# Side chains at the interface of a minibinder and Stage V sporulation protein S

The target was Stage V sporulation protein S from Bacillales, or possibly one domain of it: MLLFESYFYLALARFLKGRPFSKIAPSLGNKMAETTFALNASEKEALMGISQAIHLMSRYTFWESQCLVKAIAAMKMLERRQIESTLYLGTAKDEKGEFIAHAWLRSGPFYVTGSEGMERFTVVNKFAKRIESGM

The starting design was an 85-residue minibinder: MRRYERQAEELIRLSERLIRESDNPMIIRVSRTLLAQAKIDLRRVRRFRRRLDGGERLGEEEMRKARRIGNDLDVFELAALSLLN

Co-folded model of the target and the binder:
Amino acid sequence: MLLFESYFYLALARFLKGRPFSKIAPSLGNKMAETTFALNASEKEALMGISQAIHLMSRYTFWESQCLVKAIAAMKMLERRQIESTLYLGTAKDEKGEFIAHAWLRSGPFYVTGSEGMERFTVVNKFAKRIESGM
Amino acid sequence: MRRYERQAEELIRLSERLIRESDNPMIIRVSRTLLAQAKIDLRRVRRFRRRLDGGERLGEEEMRKARRIGNDLDVFELAALSLLN
């Protein structure tokens, strides 16, 4: 069930990534804002299930699912369930001094996608997806 | 590969605009970082594109590197566009 949903949203997110970013950025949430870090125990099972489903399905899709694709897919699965989240965009220097990029998603105290190594990245932008209006 | 080449060119233009128009030192610093990396990535993507246009087949590792550059460009472009707004 979650696996089929995660596959669909991974595909949708990949399609959205192919569109002009000026058209998809407003759907990502409030710029340079963050949602709460507070624990919502009623949401924990959904957060863990979506995180696991996205990570599992991204290994089995024919296309390579990138950090941004995973983060958008998880955000939309959470939005469908009225769970707010924050998308982070960051950069870091690799050992050769070149900048690399990463995207990750957080809801409450849980990092749903992209948590591995995220502490090494400096946030350059963020989007808070809140559930109060305009869904 | 042409999509990523266009993205790198656009990121250069967006970053130059941010540097010119922003009075926020943090945005200027981030934009200079993005500009420098976009120029490097543009050269790399153009090299890959020229090799492919010439009929050369790239190995799996080389194709993976090209895809990673493209994914970095996606994240950087989204970040830069959001800083302008």
């Amino acid at each position: 069930m979650l696996l089929f949903e995660s596959y669909f949203y991974l595909a949708l997110a990949r399609f959205l990534k192919g569109r002009p970013f000026s058209k998809i950025a407003p759907s990502l949430g409030n710029k340079m804002a963050e949602t709460t870090f507070a624990l919502n125990a009623s949401e924990k099972e959904a957060l863990m299930g979506i995180s696991q489903a996205i990570h599992l399905m991204s290994r089995y899709t024919f296309w390579e699912s990138q950090c941004l694709v995973k983060a958008i897919a998880a955000m939309k699965m959470l939005e469908r369930r009225q769970i707010e989240s924050t998308l982070y965009l960051g950069t870091a220097k690799d050992e050769k001094g070149e900048f690399i990029a990463h995207a990750w998603l957080r809801s409450g105290p849980f990092y749903v996608t992209g948590s591995e190594g995220m502490e090494r990245f400096t946030v350059v932008n963020k989007f808070a997806k809140r559930i109060e209006s305009g869904m | 590969m042409r999509r990523y080449e266009r993205q790198a060119e656009e990121l250069i233009r967006l970053s130059e605009r941010l540097i010119r128009e922003s009075d926020n030192p943090m945005i200027i610093r981030v934009s200079r970082t993005l500009l420098a990396q976009a120029k490097i990535d543009l050269r790399r993507v153009r090299r890959f594109r020229r090799r492919l246009d010439g009929g050369e087949r790239l190995g799996e590792e080389e194709m993976r590197k090209a895809r990673r550059i493209g994914n970095d460009l996606d994240v950087f472009e989204l970040a830069a566009l959001s800083l302008l707004n």

The site had a helical side, including target residues K17, F21, L28 and L68, and a strand side, including F99, I100, A101 and V124. The binder's third helix reached across both, while its second helix lay against the strands near target E98 and F99.

All structures and effects on binding described here were computed, and none has been tested experimentally. Each candidate was made from the best design so far, called the template, and compared with it.

## Around target F21 and the end of helix 3

The first candidate, Q7M/L83T, scored below the template. Binder Q7 in helix 1 had only grazed target F21, and L83 in helix 3 had made similarly light contact with target V124 and N125. The candidate could not be placed reliably on the target, and the loss could not be assigned to either substitution alone.

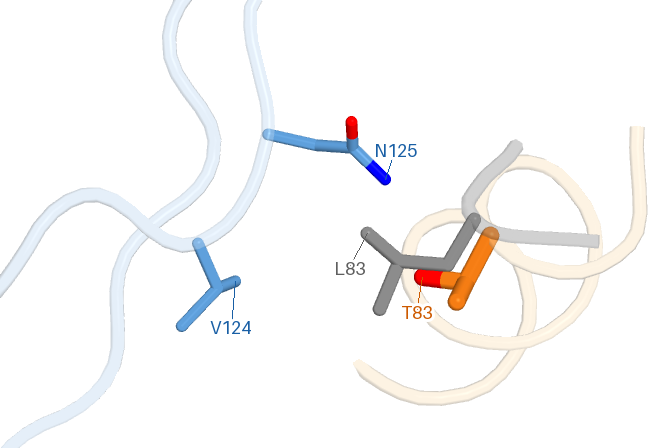
L83T beside target V124 and N125, with the old side chain in gray, the new one in orange and target residues in blue. Here and below, any dashes link polar atoms that lie close in one sampled model; some don't hold up in repeat predictions, and the text doesn't count them.

D74L also scored below the starting design. The binder's aspartate had rested against target K17 and F21 and formed a salt bridge with the lysine. Leucine is similar in size but uncharged, so losing that pairing was a plausible cost, although the new binding geometry was uncertain.

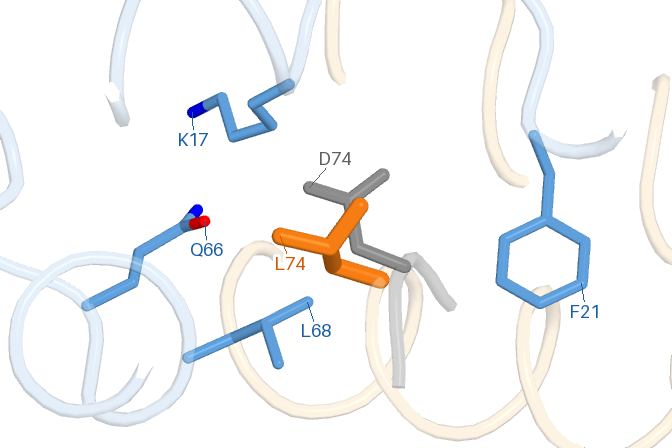
D74L with target K17, F21, Q66 and L68.

E77R scored far above the template and took its place. Glutamate had packed against target F21, whereas arginine hydrogen-bonded to the backbone of target K17 and R19, where a helix gives way to a loop. Arginine can donate hydrogen bonds to exposed carbonyl oxygens and a charged glutamate cannot, which probably explained the gain. Elsewhere, binder R68 gained a hydrogen bond to the backbone of target A101, and binder Q37 and S82 settled against target E98 and F21, respectively. Binder D74 lost its contact with F21.

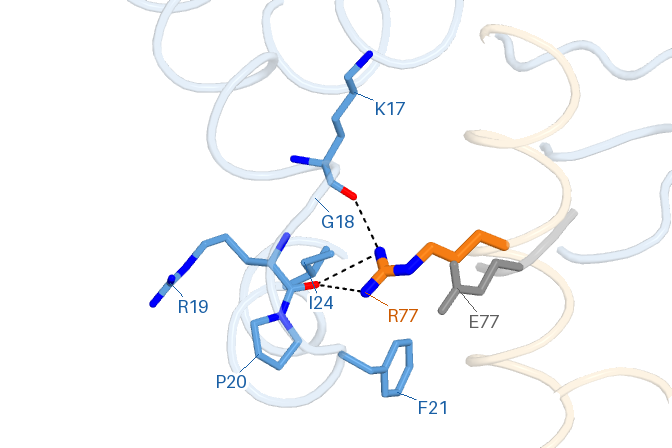
E77R with target K17, G18, R19, P20, F21 and I24.

## Helices 1 and 2

Built with R77 in place, Q7M/T33L scored below the new template. Neither glutamine nor methionine at binder position 7 held a lasting contact with the target, and leucine at 33 lay against target F99 just as threonine had. These contacts did not explain the drop.

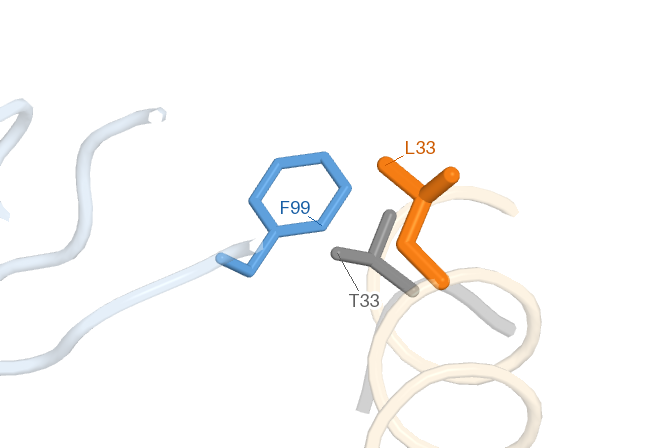
T33L beside target F99.

The single substitution Q7A came in below the template too. Position 7 had no consistent target partner before or after, but the hydrogen bond from binder R68 to the backbone of target A101 disappeared. Any influence of this helix 1 position was presumably indirect.

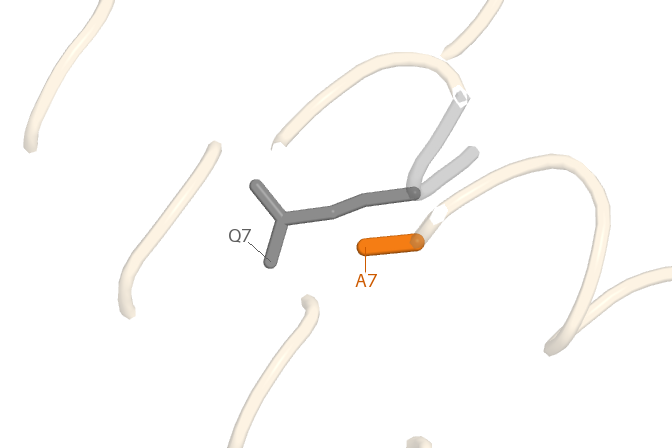
Q7A, with no target residue near enough to be drawn.

## Helix 3 against the target backbone

With D72I, the design scored far below the template. Binder D72 had sat against target I100 and A101 and hydrogen-bonded to the backbone of A101. An isoleucine side chain cannot make that bond and might leave a backbone group covered but unpaired. No dependable model of the complex emerged to confirm this.

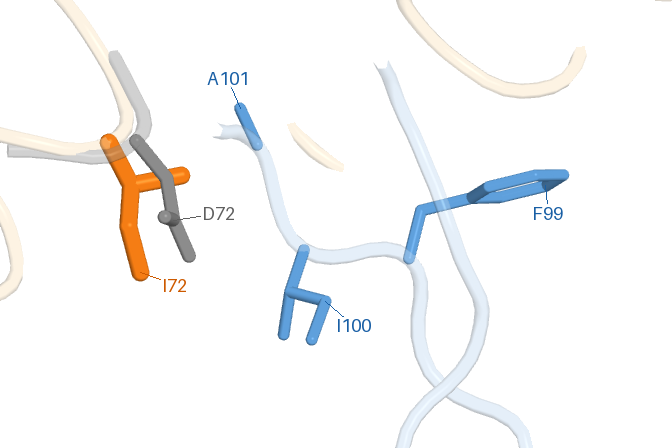
D72I with target F99, I100 and A101.

R77G scored far below the template as well. Glycine removed the side chain that had reached the backbone of target K17 and R19, and the binder's placement became uncertain. Glycine also tends to destabilize helices, which may have added to the cost.

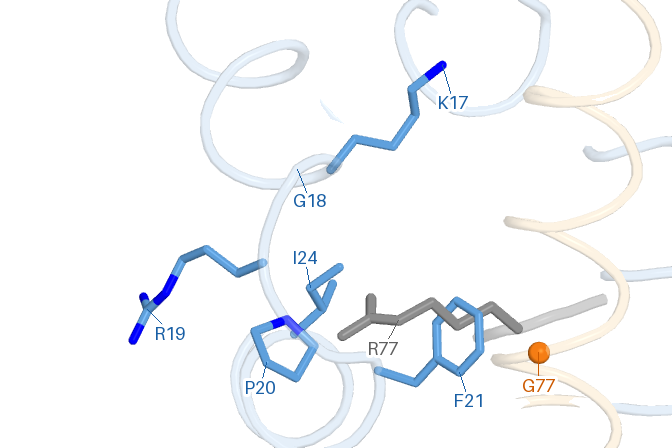
R77G with target K17 through F21, and I24.

## Along the target's strands

L83W scored far above the template and was carried forward with R77. Where leucine had only brushed target V124 and N125, tryptophan packed against both, suggesting that its broad ring covered a surface the smaller side chain could hardly reach. In helix 2, binder V30 and L34 gained contacts with target F99. The improvement came even though binder D72 lost its packing against target A101 and binder D41 moved near the similarly charged target E98.

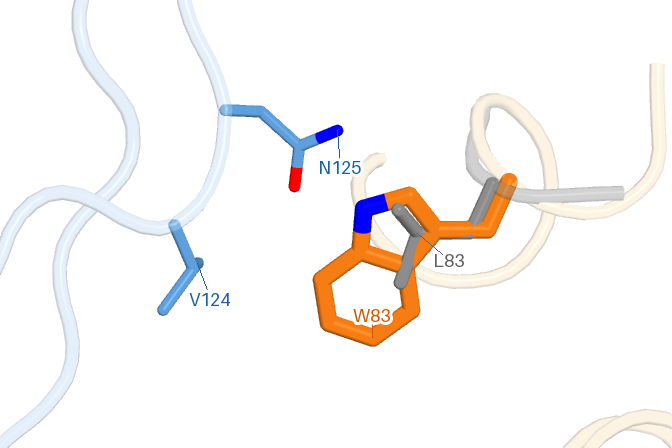
L83W beside target V124 and N125.

D72T fell below this updated template. Threonine kept the hydrogen bond to the backbone of target A101 and touched both I100 and A101. However, binder V30 and L34 lost target F99, and binder Q37 no longer packed against target E98. Preserving the local bond was apparently not enough to preserve the fit of the neighboring helix.

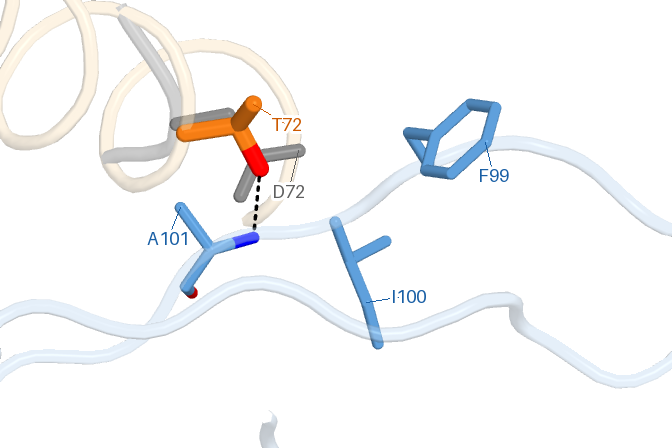
D72T with target F99, I100 and A101.

T33D scored about level with the template, so threonine stayed. Aspartate retained the contact with target F99 and added a salt bridge to target K93. The new attraction may have been offset by the cost of stripping water from the charges, or by aspartate's poor suitability for a helix.

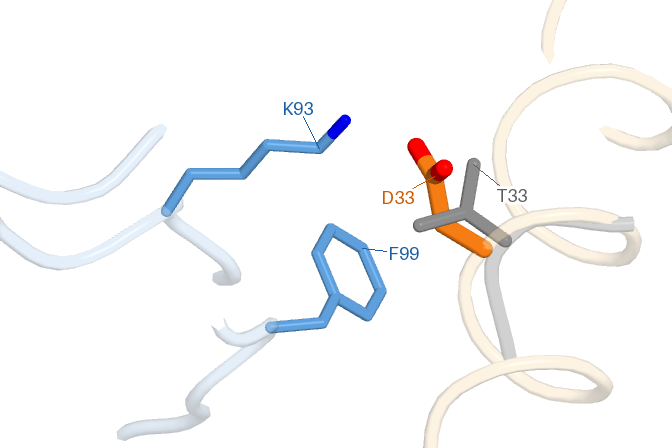
T33D with target K93 and F99.

## The middle of the interface

The pair Q37M/L78F scored far below the template. Binder Q37 had lain against target E98 and F99 and hydrogen-bonded to the F99 backbone, while binder L78 had nestled among target F21, I24, L28, L68 and L89. Methionine lacks glutamine's amide, and phenylalanine may have crowded the hydrophobic pocket. Either could have been responsible, and the modeled complex was too uncertain to interpret.

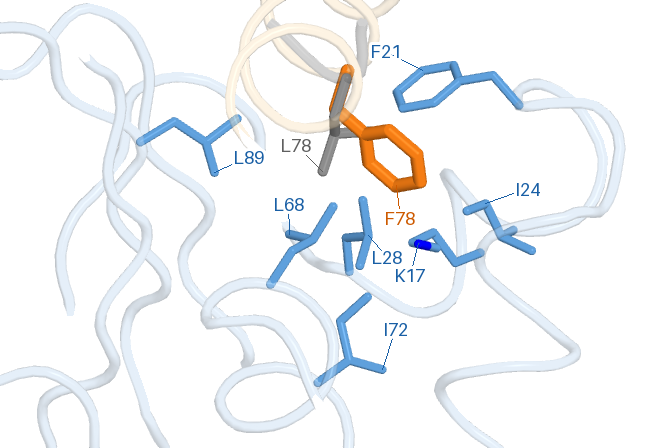
L78F among target residues including F21, I24, L28, L68 and L89.

L34K/D72L likewise landed far below the template. Lysine at binder position 34 gave up the contact with target F99. Leucine at 72 packed against target F99, I100 and A101 but lost the backbone hydrogen bond. A new salt bridge from binder R68 to target E98 and a hydrogen bond from binder N71 to the A101 backbone did not make up the difference. The result echoed D72I, although L34K may have shared the blame.

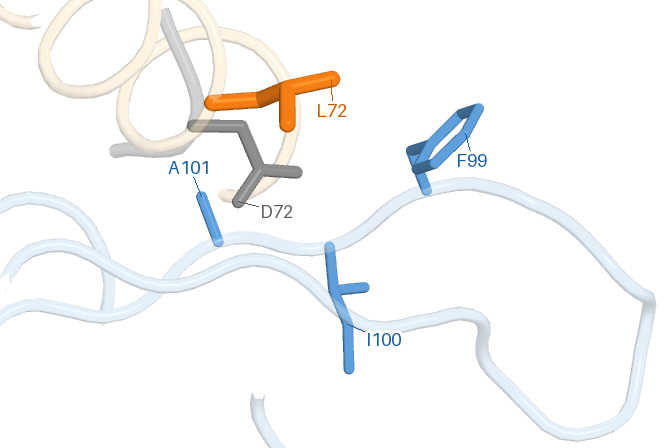
D72L with target F99, I100 and A101.

D72Q scored below the template. Glutamine still bonded to the backbone of target A101, but packing was lost between binder Q37, V75 and L78 and target E98, L89 and I24, respectively. Across position 72, candidates with polar replacements had suffered less than those with hydrophobic ones. This suggested that the hydrogen bond mattered, and that aspartate's short, charged side chain supplied it in the way that best suited the surrounding interface.

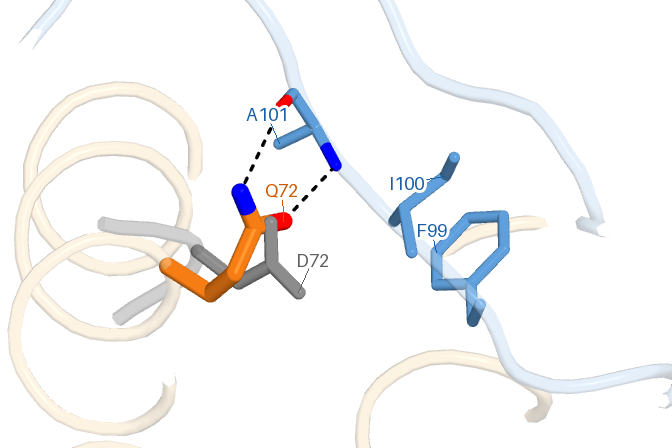
D72Q with target F99, I100 and A101.

N71W/F76Q scored far below the template. Binder N71 had touched target Q66 and hydrogen-bonded to the backbone of C67, while binder F76 had covered target T91, F99, I100 and A101. The candidate had no trustworthy bound arrangement. A bulky ring at a small polar position, a polar amide on a largely nonpolar patch, or both could have disrupted the fit.

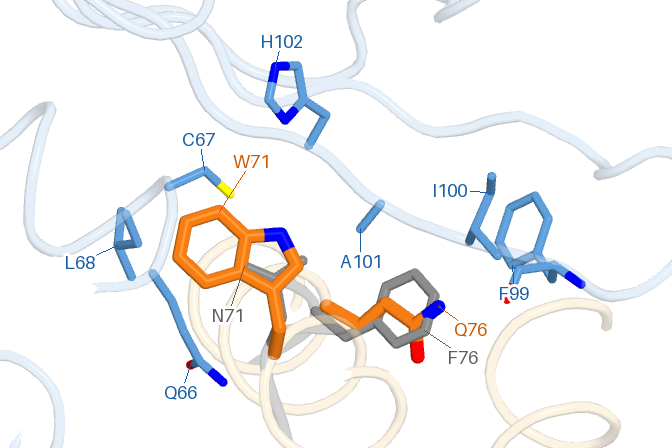
N71W/F76Q laid onto the earlier design's pose, with target Q66 through L68 and F99 through H102.

D74Y/F76W also finished far below the template. Tyrosine removed the charge that had paired with target K17, and tryptophan required more room where binder F76 had met the strands. Keeping an aromatic ring at 76 did not protect this candidate, but with two substitutions and an unresolved placement, the cause remained open.

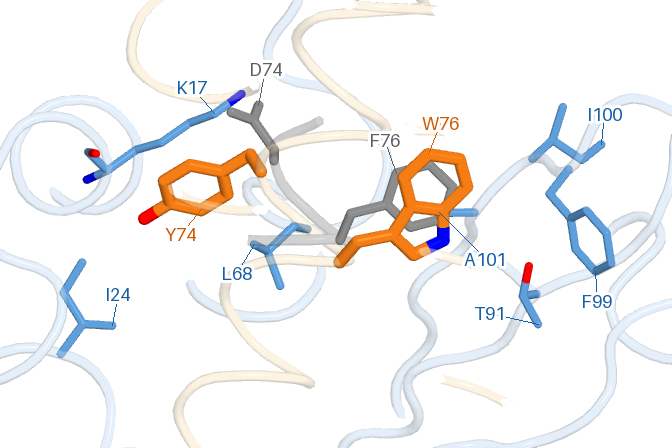
D74Y/F76W with target K17, I24, L68, T91 and F99 through A101.

## Helix 2 beside target K93 and F99

T33E/L34M scored above the template and replaced it. Binder E33 formed a salt bridge with target K93, and both new side chains kept contact with target F99. Aspartate had made the same salt bridge without a benefit, so charge pairing alone was an unlikely explanation. Glutamate's longer reach and greater preference for helices may have helped, as may methionine's flexible fit against the aromatic ring. Neither substitution was tested alone.

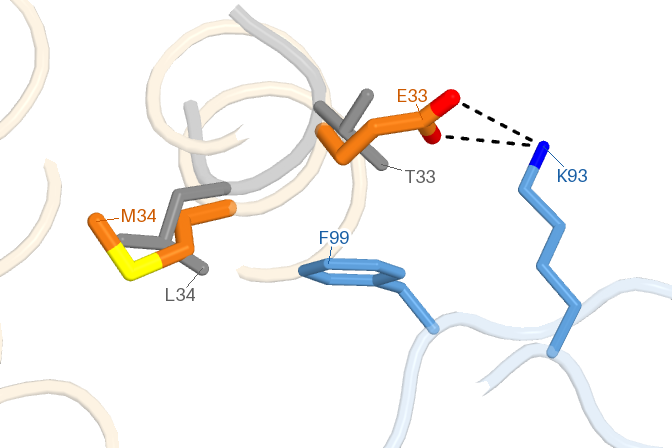
T33E/L34M with target K93 and F99.

## The whole interface

The best design carried T33E/L34M/E77R/L83W and scored far above the start, with a confidently predicted interface. Its sequence was: MRRYERQAEELIRLSERLIRESDNPMIIRVSREMLAQAKIDLRRVRRFRRRLDGGERLGEEEMRKARRIGNDLDVFRLAALSWLN

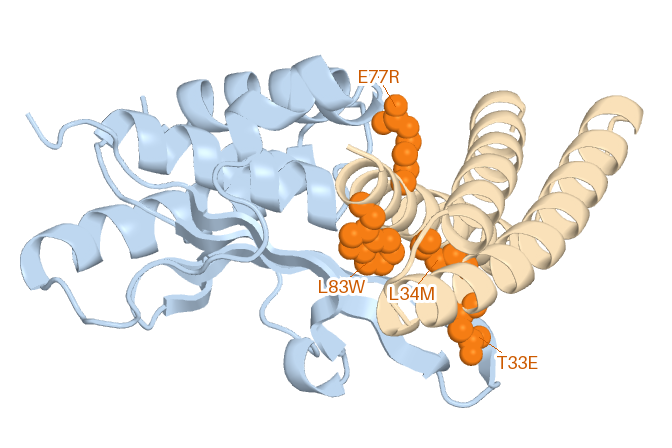
The final complex, with the target in pale blue, the binder in pale orange and side chains that differ from the start as orange spheres.

On binder helix 3, the predictions favored polar side chains that could bond to the target's backbone: arginine at 77 for target K17 and R19, and aspartate at 72 for target A101. They also favored aspartate at 74 opposite target K17 and a large aromatic side chain, tryptophan, at 83 against target V124. The best design kept a small amide at 71, phenylalanine at 76 on the strands and leucine at 78 in the hydrophobic pocket, although these positions were changed only in pairs.

On helix 2, the favored arrangement surrounded target F99, with glutamate at 33 also reaching target K93, methionine at 34 providing nonpolar contact and glutamine at 37 bonding to the backbone. The changes to avoid, by these predictions, were hydrophobic replacements for the aspartates at 72 and 74, glycine or glutamate at 77, and alanine in place of binder Q7. Even polar replacements at 72 were disfavored, as they kept the local hydrogen bond but came with lost packing elsewhere.